# Side-chain changes in a nanobody modelled against bacterial acylphosphatase

The site studied on bacterial acylphosphatase posed a mixed chemical problem. Exposed leucines and a proline lay among charged and polar groups, so a nanobody (VHH) had to cover nonpolar surface without stranding side chains that need water or a bonding partner. All structures and outcomes described here were computed, and none was measured in a laboratory.

Target sequence: MKGTRWLFSGRVQGVGFRWTCAERARLLGLDGWVRNLPDGRVEVLAQGPAGLVRQLLDHMKSNPGSIHVDTVTESPEPAEPAEPGFRVRR

Starting binder: EVQLVESGGGQVETGGSLRLSCQASGSTSGIKLMAWFRQRPGKEREFVATIVSRINYPTYGSSVKGRFTISRDNAKSTVYLQMNSLKPEDTAVYYCYAKGRSSGSWGQGTQVTVSS

Co-folded model of the target and the binder:
Amino acid sequence: MKGTRWLFSGRVQGVGFRWTCAERARLLGLDGWVRNLPDGRVEVLAQGPAGLVRQLLDHMKSNPGSIHVDTVTESPEPAEPAEPGFRVRR
Amino acid sequence: EVQLVESGGGQVETGGSLRLSCQASGSTSGIKLMAWFRQRPGKEREFVATIVSRINYPTYGSSVKGRFTISRDNAKSTVYLQMNSLKPEDTAVYYCYAKGRSSGSWGQGTQVTVSS
Repeated sequence: MKGTRWLFSGRVQGVGFRWTCAERARLLGLDGWVRNLPDGRVEVLAQGPAGLVRQLLDHMKSNPGSIHVDTVTESPEPAEPAEPGFRVRR
Repeated sequence: EVQLVESGGGQVETGGSLRLSCQASGSTSGIKLMAWFRQRPGKEREFVATIVSRINYPTYGSSVKGRFTISRDNAKSTVYLQMNSLKPEDTAVYYCYAKGRSSGSWGQGTQVTVSS
């Protein structure tokens, strides 16, 4: 099993991105985490079936609430020993 | 460890209906989400519908929304997929998926064939 990593750029910090992302990921049964980066981007790791991982990406790109995504960089990640659940990290 | 068994597949004419069932067994108390996926000929396995166990909240893929309904029977650890207004494009092997605390499990699949 492999995870997917995203780097979101745009108006993505201070606008509820991390909480919105975690809420949706939990509804989709995904494991992983979301965190703010010092450069103003938001980093997301999502682990689960590809179709559910794609649903999370599509939701965040729909610009819910005050969120405005400019670009997303996607990369595969090797699977790690799972921490169950989806967390907001520092 | 969760074992999943799908049933209810078969052949049906365009416009027809089928109801798929997925029975979970084993360590079922930890199941957080159950879902249906399908693999159409020559395609990757794709999302069809999910249901979150705790809140009974459904989510659907765009190609099936309005035609398919996912539901579950908590007492039997069973999830259903009611498929209405079937089209030839719905022809696929349908797989049940269950997400537990740390890992997910897949069923072996059931064939659905929709004829013109």

Numbering runs sequentially along each chain and follows no antibody scheme. In the starting model, the binder's framework residues Phe37, Phe47 and Trp106 covered a target patch that included Pro49 and Leu52, while its CDR loops reached the target's Leu27, Leu28 and Asp31. Every change was made in the binder, and each design was compared with the best so far, called the reference.

## 1. Val52→Asn and Ser102→Met

Val52 in CDR2 packed against target Leu27, and Ser102 in CDR3 grazed target Asp31 and Pro84. Checked in silico, the pair looked like an upgrade and became the reference. Asn52 kept the Leu27 contact and hydrogen-bonded to the target's Arg26 backbone, while Met102 packed on Pro84. The binder's Thr50 and Ile55 also settled against target Leu52 and Leu27, respectively. Either the new amide or the longer nonpolar side chain could have helped.

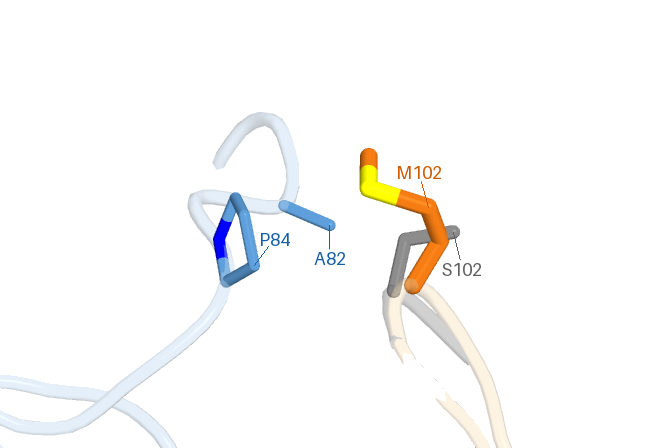
Ser102→Met near target Ala82 and Pro84, with the old side chain gray, the new one orange and target residues blue. Here and below, any dashes link polar atoms that lie close in one sampled model; the text goes by what most predictions agree on, which may be fewer bonds.

## 2. Leu33→Ile, Thr59→His and Tyr97→Phe

Leu33 in CDR1 rested on target Leu28, and Tyr97 in CDR3 on target Pro49 and Leu52. Thr59 in CDR2 only brushed target Arg24, Leu28 and Gln55. Introduced together, the changes were predicted to impair binding severely. No reliable pose emerged, so the loss could not be traced to any one of them.

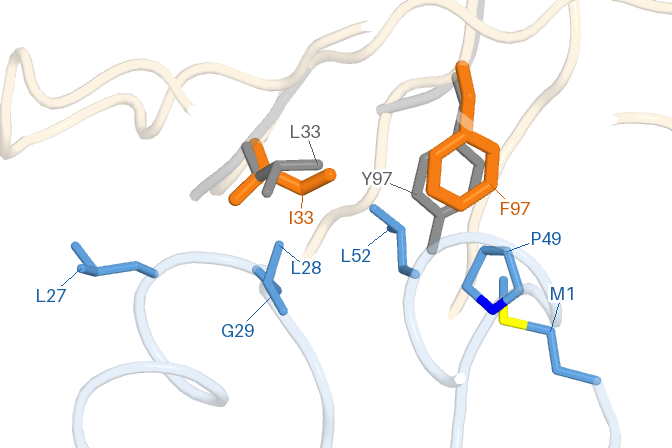
Leu33→Ile and Tyr97→Phe near target Leu28, Pro49 and Leu52.

## 3. Leu33→Trp and Lys99→Tyr

Leu33 touched target Leu28, while Lys99 in CDR3 lay against target Gly29 and formed a salt bridge with target Asp31. This design was expected to bind far more loosely than the reference, and its placement was uncertain. Tyrosine could not supply the positive charge, and tryptophan may have been too bulky.

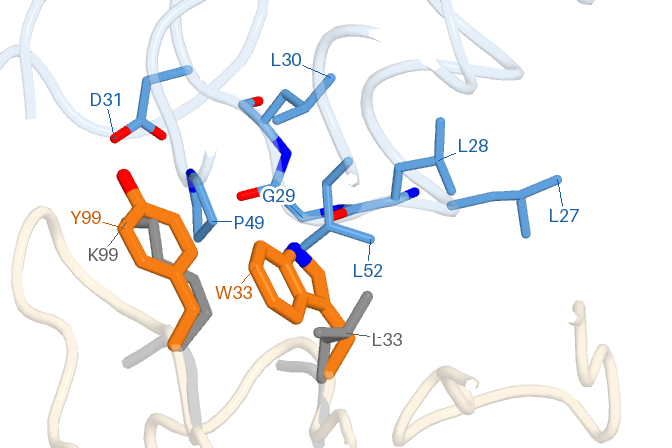
Leu33→Trp and Lys99→Tyr, superposed on the reference pose, near target Leu28, Gly29 and Asp31.

## 4. Tyr97→Lys

The ring of Tyr97 covered target Pro49 and Leu52. In silico, lysine looked like a major downgrade, with no dependable binding geometry. A flexible, charged side chain was probably a poor substitute for a flat ring on this nonpolar patch.

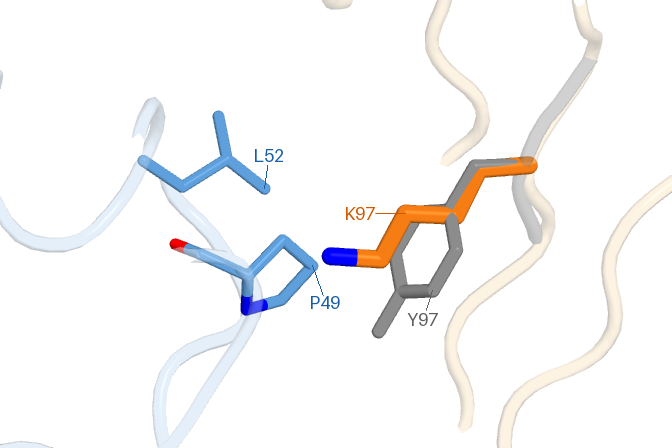
Tyr97→Lys, superposed on the reference pose, beside target Pro49 and Leu52.

## 5. Leu33→Arg, Lys99→Asn and Arg101→Gly

Leu33 met target Leu28, Lys99 paired with target Asp31, and Arg101 in CDR3 skimmed target Pro84. In this binder, the combination was predicted to weaken binding sharply. The model found no convincing complex. Both the lost salt bridge and the charge placed beside a leucine were plausible causes.

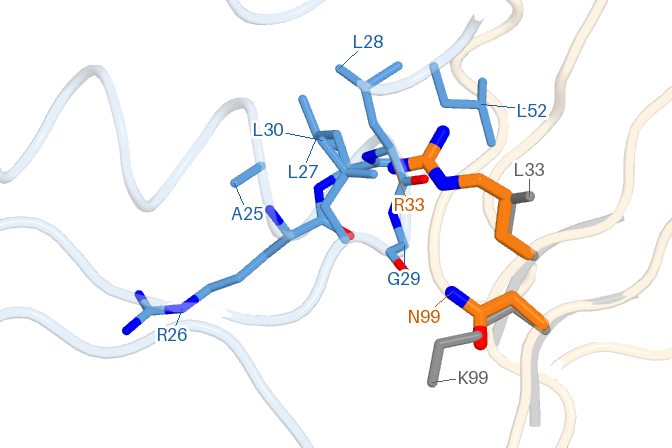
Leu33→Arg and Lys99→Asn, superposed on the reference pose, near target Leu27, Leu28 and Gly29.

## 6. Lys99→Asn

Here the lysine contacting target Gly29 and Asp31 was replaced alone. Modelled binding was much looser, and the pose was unresolved. This change was therefore sufficient for a large loss, probably because a short, neutral amide could not reproduce lysine's reach or its charge pairing.

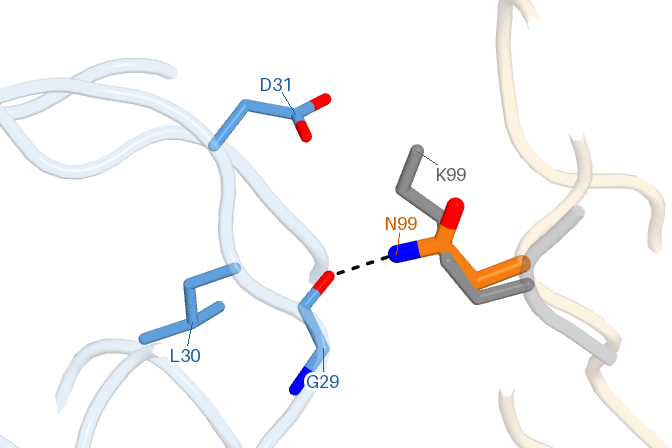
Lys99→Asn beside target Gly29, Leu30 and Asp31.

## 7. Lys99→Gly and Arg101→Lys

Lys99 bridged to target Asp31, whereas Arg101 made only a glancing contact with target Pro84. The computed result was a steep downgrade without a trustworthy pose. Positive charge at position 101 evidently did not compensate for removing the side chain at 99.

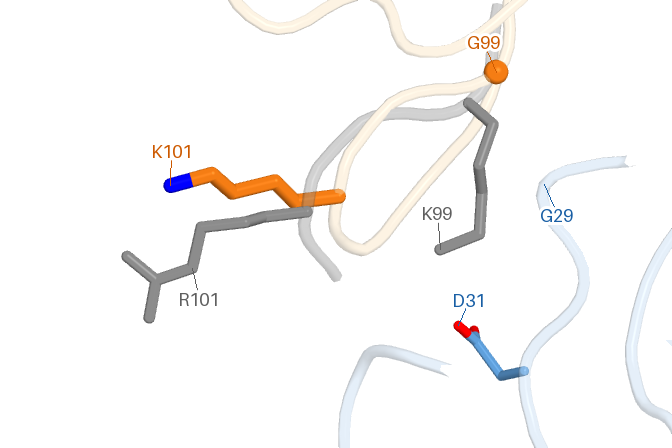
Lys99→Gly and Arg101→Lys near target Gly29 and Asp31.

## 8. Tyr97→Ile

Tyr97 lay across target Pro49 and Leu52. Introducing isoleucine was predicted to impair binding greatly, and the binder could not be placed with confidence. Nonpolar character alone thus seemed insufficient, perhaps because a shorter, branched side chain could not span the same surface.

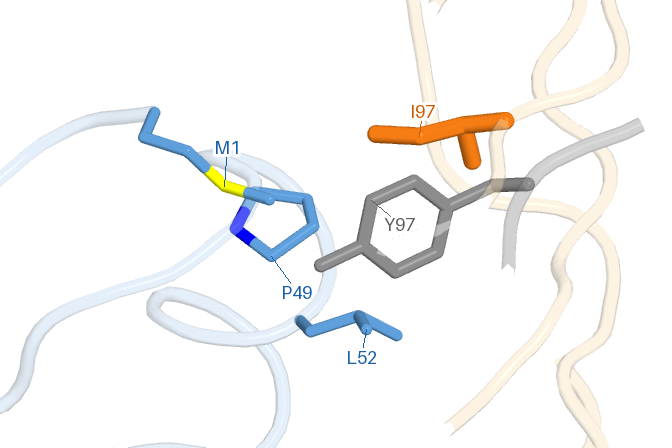
Tyr97→Ile near target Met1, Pro49 and Leu52.

## 9. Leu33→Phe, Tyr97→Val and Lys99→Thr

The original residues contacted target Leu28, the Pro49–Leu52 patch and the Gly29–Asp31 loop region, respectively. Expected binding was far weaker than the reference's, with no well-defined complex. Losing both the tyrosine and the lysine could have accounted for this, leaving the effect of Phe33 unknown.

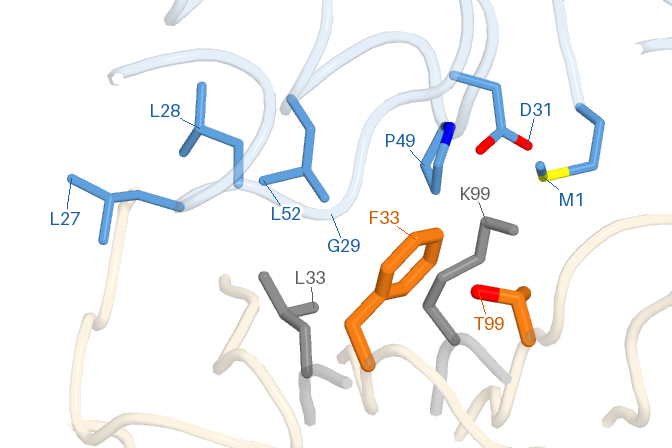
Leu33→Phe and Lys99→Thr near target Leu28, Gly29 and Asp31.

## 10. Ile55→Leu

Ile55 in CDR2 leaned on target Leu27. Checked computationally, the change looked about neutral, and the reference was kept. Leu55 preserved the contact, and the binder's Thr59 now packed against target Leu28. The two isomers apparently served equally well.

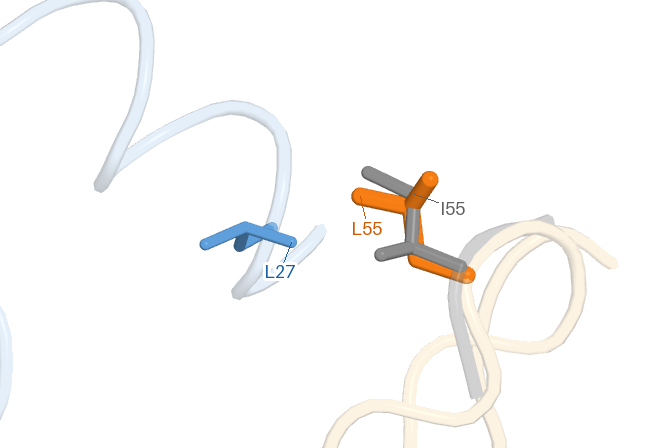
Ile55→Leu beside target Leu27.

## 11. Tyr57→Val and Lys99→Thr

Tyr57 in CDR2 packed on target Leu27, and Lys99 engaged target Gly29 and Asp31. Together, the changes were predicted to damage binding badly, leaving no credible pose. Because the salt bridge was again removed, the cost of the smaller residue at 57 could not be separated out.

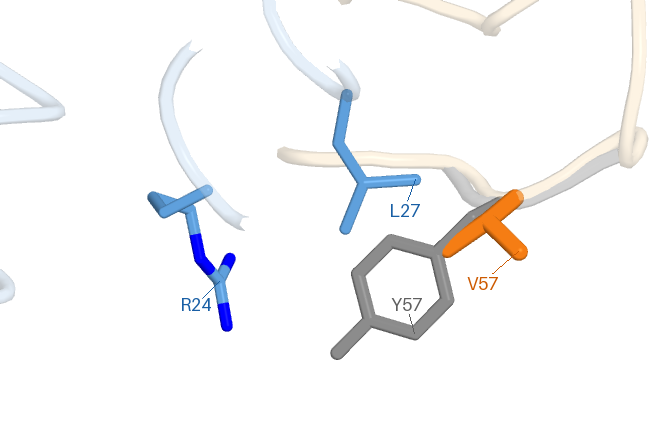
Tyr57→Val near target Arg24 and Leu27.

## 12. Tyr97→Pro

Tyr97 supplied an aromatic surface to target Pro49 and Leu52. With proline, modelled binding was far looser and the orientation indeterminate. Proline removed that surface and may also have distorted the strand leading into CDR3.

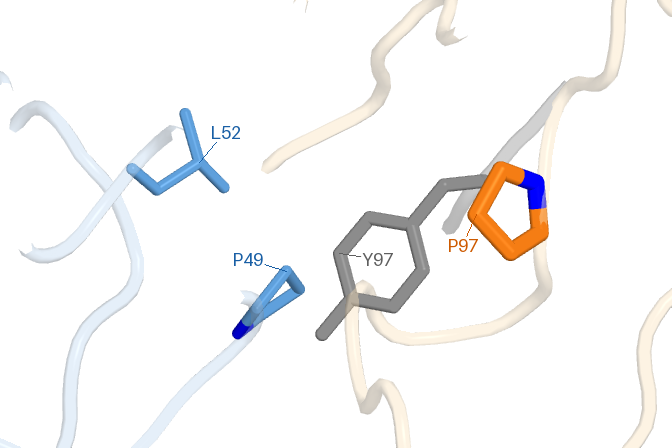
Tyr97→Pro, superposed on the reference pose, beside target Pro49 and Leu52.

## 13. Leu33→Val

Leu33 sat against target Leu28. In silico, valine looked like an upgrade, and this design became the reference. Val33 retained Leu28 and also packed on target Gly29. Since glycine has no side chain, a compact neighbor may have allowed a closer approach to the target backbone. Earlier changes at 33 had all been combined with others, so they set no firm size limit.

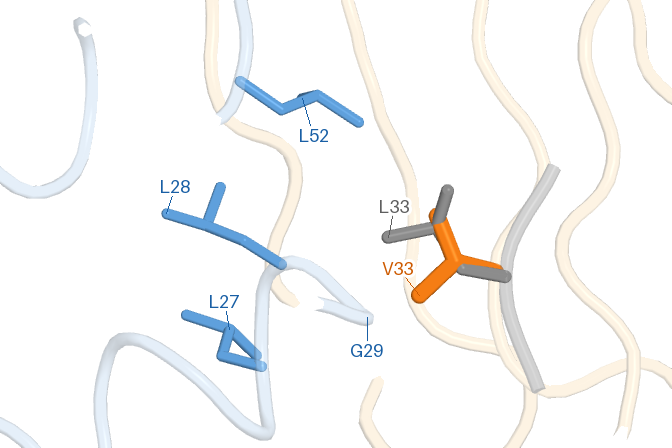
Leu33→Val near target Leu27, Leu28, Gly29 and Leu52.

## 14. Thr50→Leu and Tyr97→Asp

Thr50 in CDR2 touched target Leu52, which Tyr97 covered along with target Pro49. When introduced, the pair was predicted to impair binding heavily, and no reliable arrangement was found. A carboxylate against the nonpolar patch was the likelier cause, although Leu50 was never examined alone.

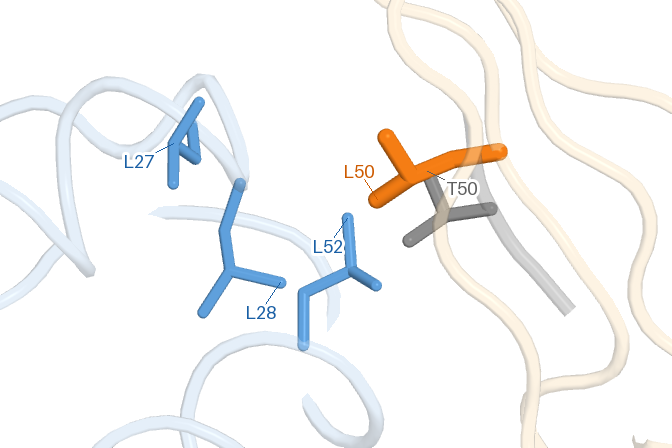
Thr50→Leu near target Leu27, Leu28 and Leu52.

## 15. Ile55→Thr, Tyr57→Phe and Pro58→Ile

In this CDR2 segment, Ile55 now only grazed target Leu27, Tyr57 packed on it, and Pro58 had no persistent target contact. The design was expected to bind more tightly and became the reference. Phe57 lay against target Arg24, Leu27 and Leu28, while Thr55 stayed marginal and Ile58 still made no lasting contact. The binder's Thr59 gained a hydrogen bond to target Gln55, and its Asn52 stopped packing on Leu27. Losing the hydroxyl may have let the ring seat more fully, but replacing proline could also have reshaped the loop.

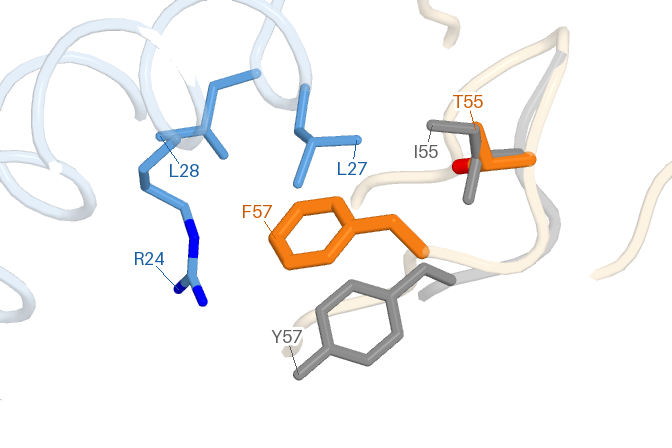
Tyr57→Phe and Ile55→Thr near target Arg24, Leu27 and Leu28.

## 16. Phe57→Leu

Phe57 spanned target Arg24, Leu27 and Leu28. The computed outcome for leucine was a large downgrade, and the reference was kept. Leu57 reached only Leu27, and the hydrogen bond from binder Thr59 to target Gln55 disappeared, although binder Asn52 regained its Leu27 packing. The ring's breadth therefore seemed important for covering this helix.

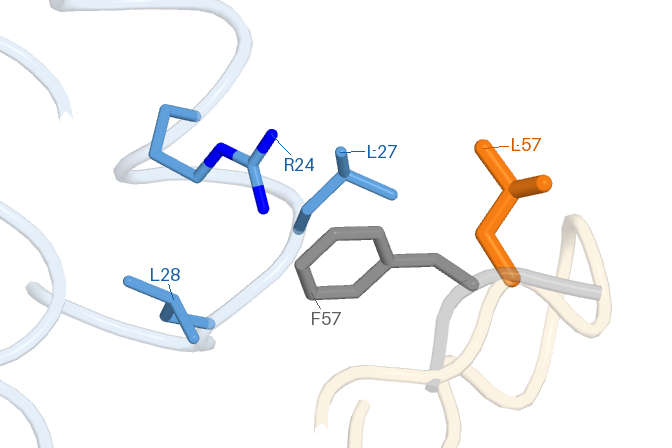
Phe57→Leu beside target Arg24, Leu27 and Leu28.

## The final design and what the target favored

Design 15 was best overall, carrying Leu33→Val, Val52→Asn, Ile55→Thr, Tyr57→Phe, Pro58→Ile and Ser102→Met. Its interface was modelled with confidence, and its predicted binding was far better than that of the starting binder.

Final binder: EVQLVESGGGQVETGGSLRLSCQASGSTSGIKVMAWFRQRPGKEREFVATINSRTNFITYGSSVKGRFTISRDNAKSTVYLQMNSLKPEDTAVYYCYAKGRMSGSWGQGTQVTVSS

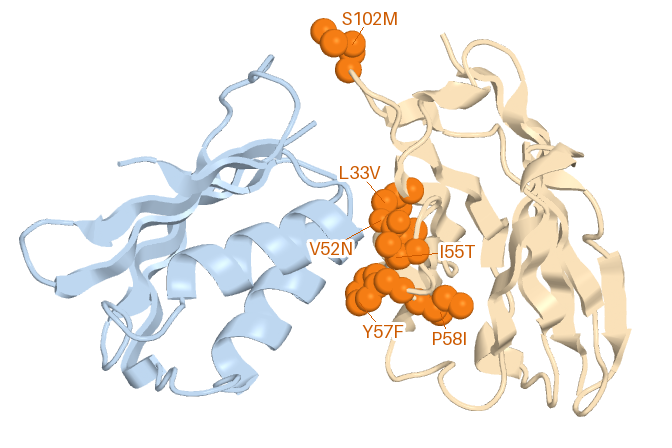
The whole final complex, with the target pale blue, the binder pale orange and side chains that differ from the start shown as orange spheres.

The predictions favored broad rings over the target's nonpolar surfaces: binder Tyr97 on Pro49 and Leu52, and binder Phe57 on Arg24, Leu27 and Leu28. The framework's Phe37, Phe47 and Trp106 also covered the Pro49–Leu52 patch, but were never varied. Target Asp31 appeared to need the long, positive side chain of binder Lys99, while compact, nonpolar Val33 suited target Leu28 and Gly29.

Other binder contacts had less direct support. In the final model, Asn52 hydrogen-bonded to the target's Leu27 backbone rather than that of Arg26, and Thr59 to target Gln55. Thr50 packed on target Leu52 and Met102 on target Pro84, while position 55 appeared tolerant.

The predictions argued most strongly against removing the charge at binder position 99, putting aliphatic or charged residues at 97, or trading the ring at 57 for leucine.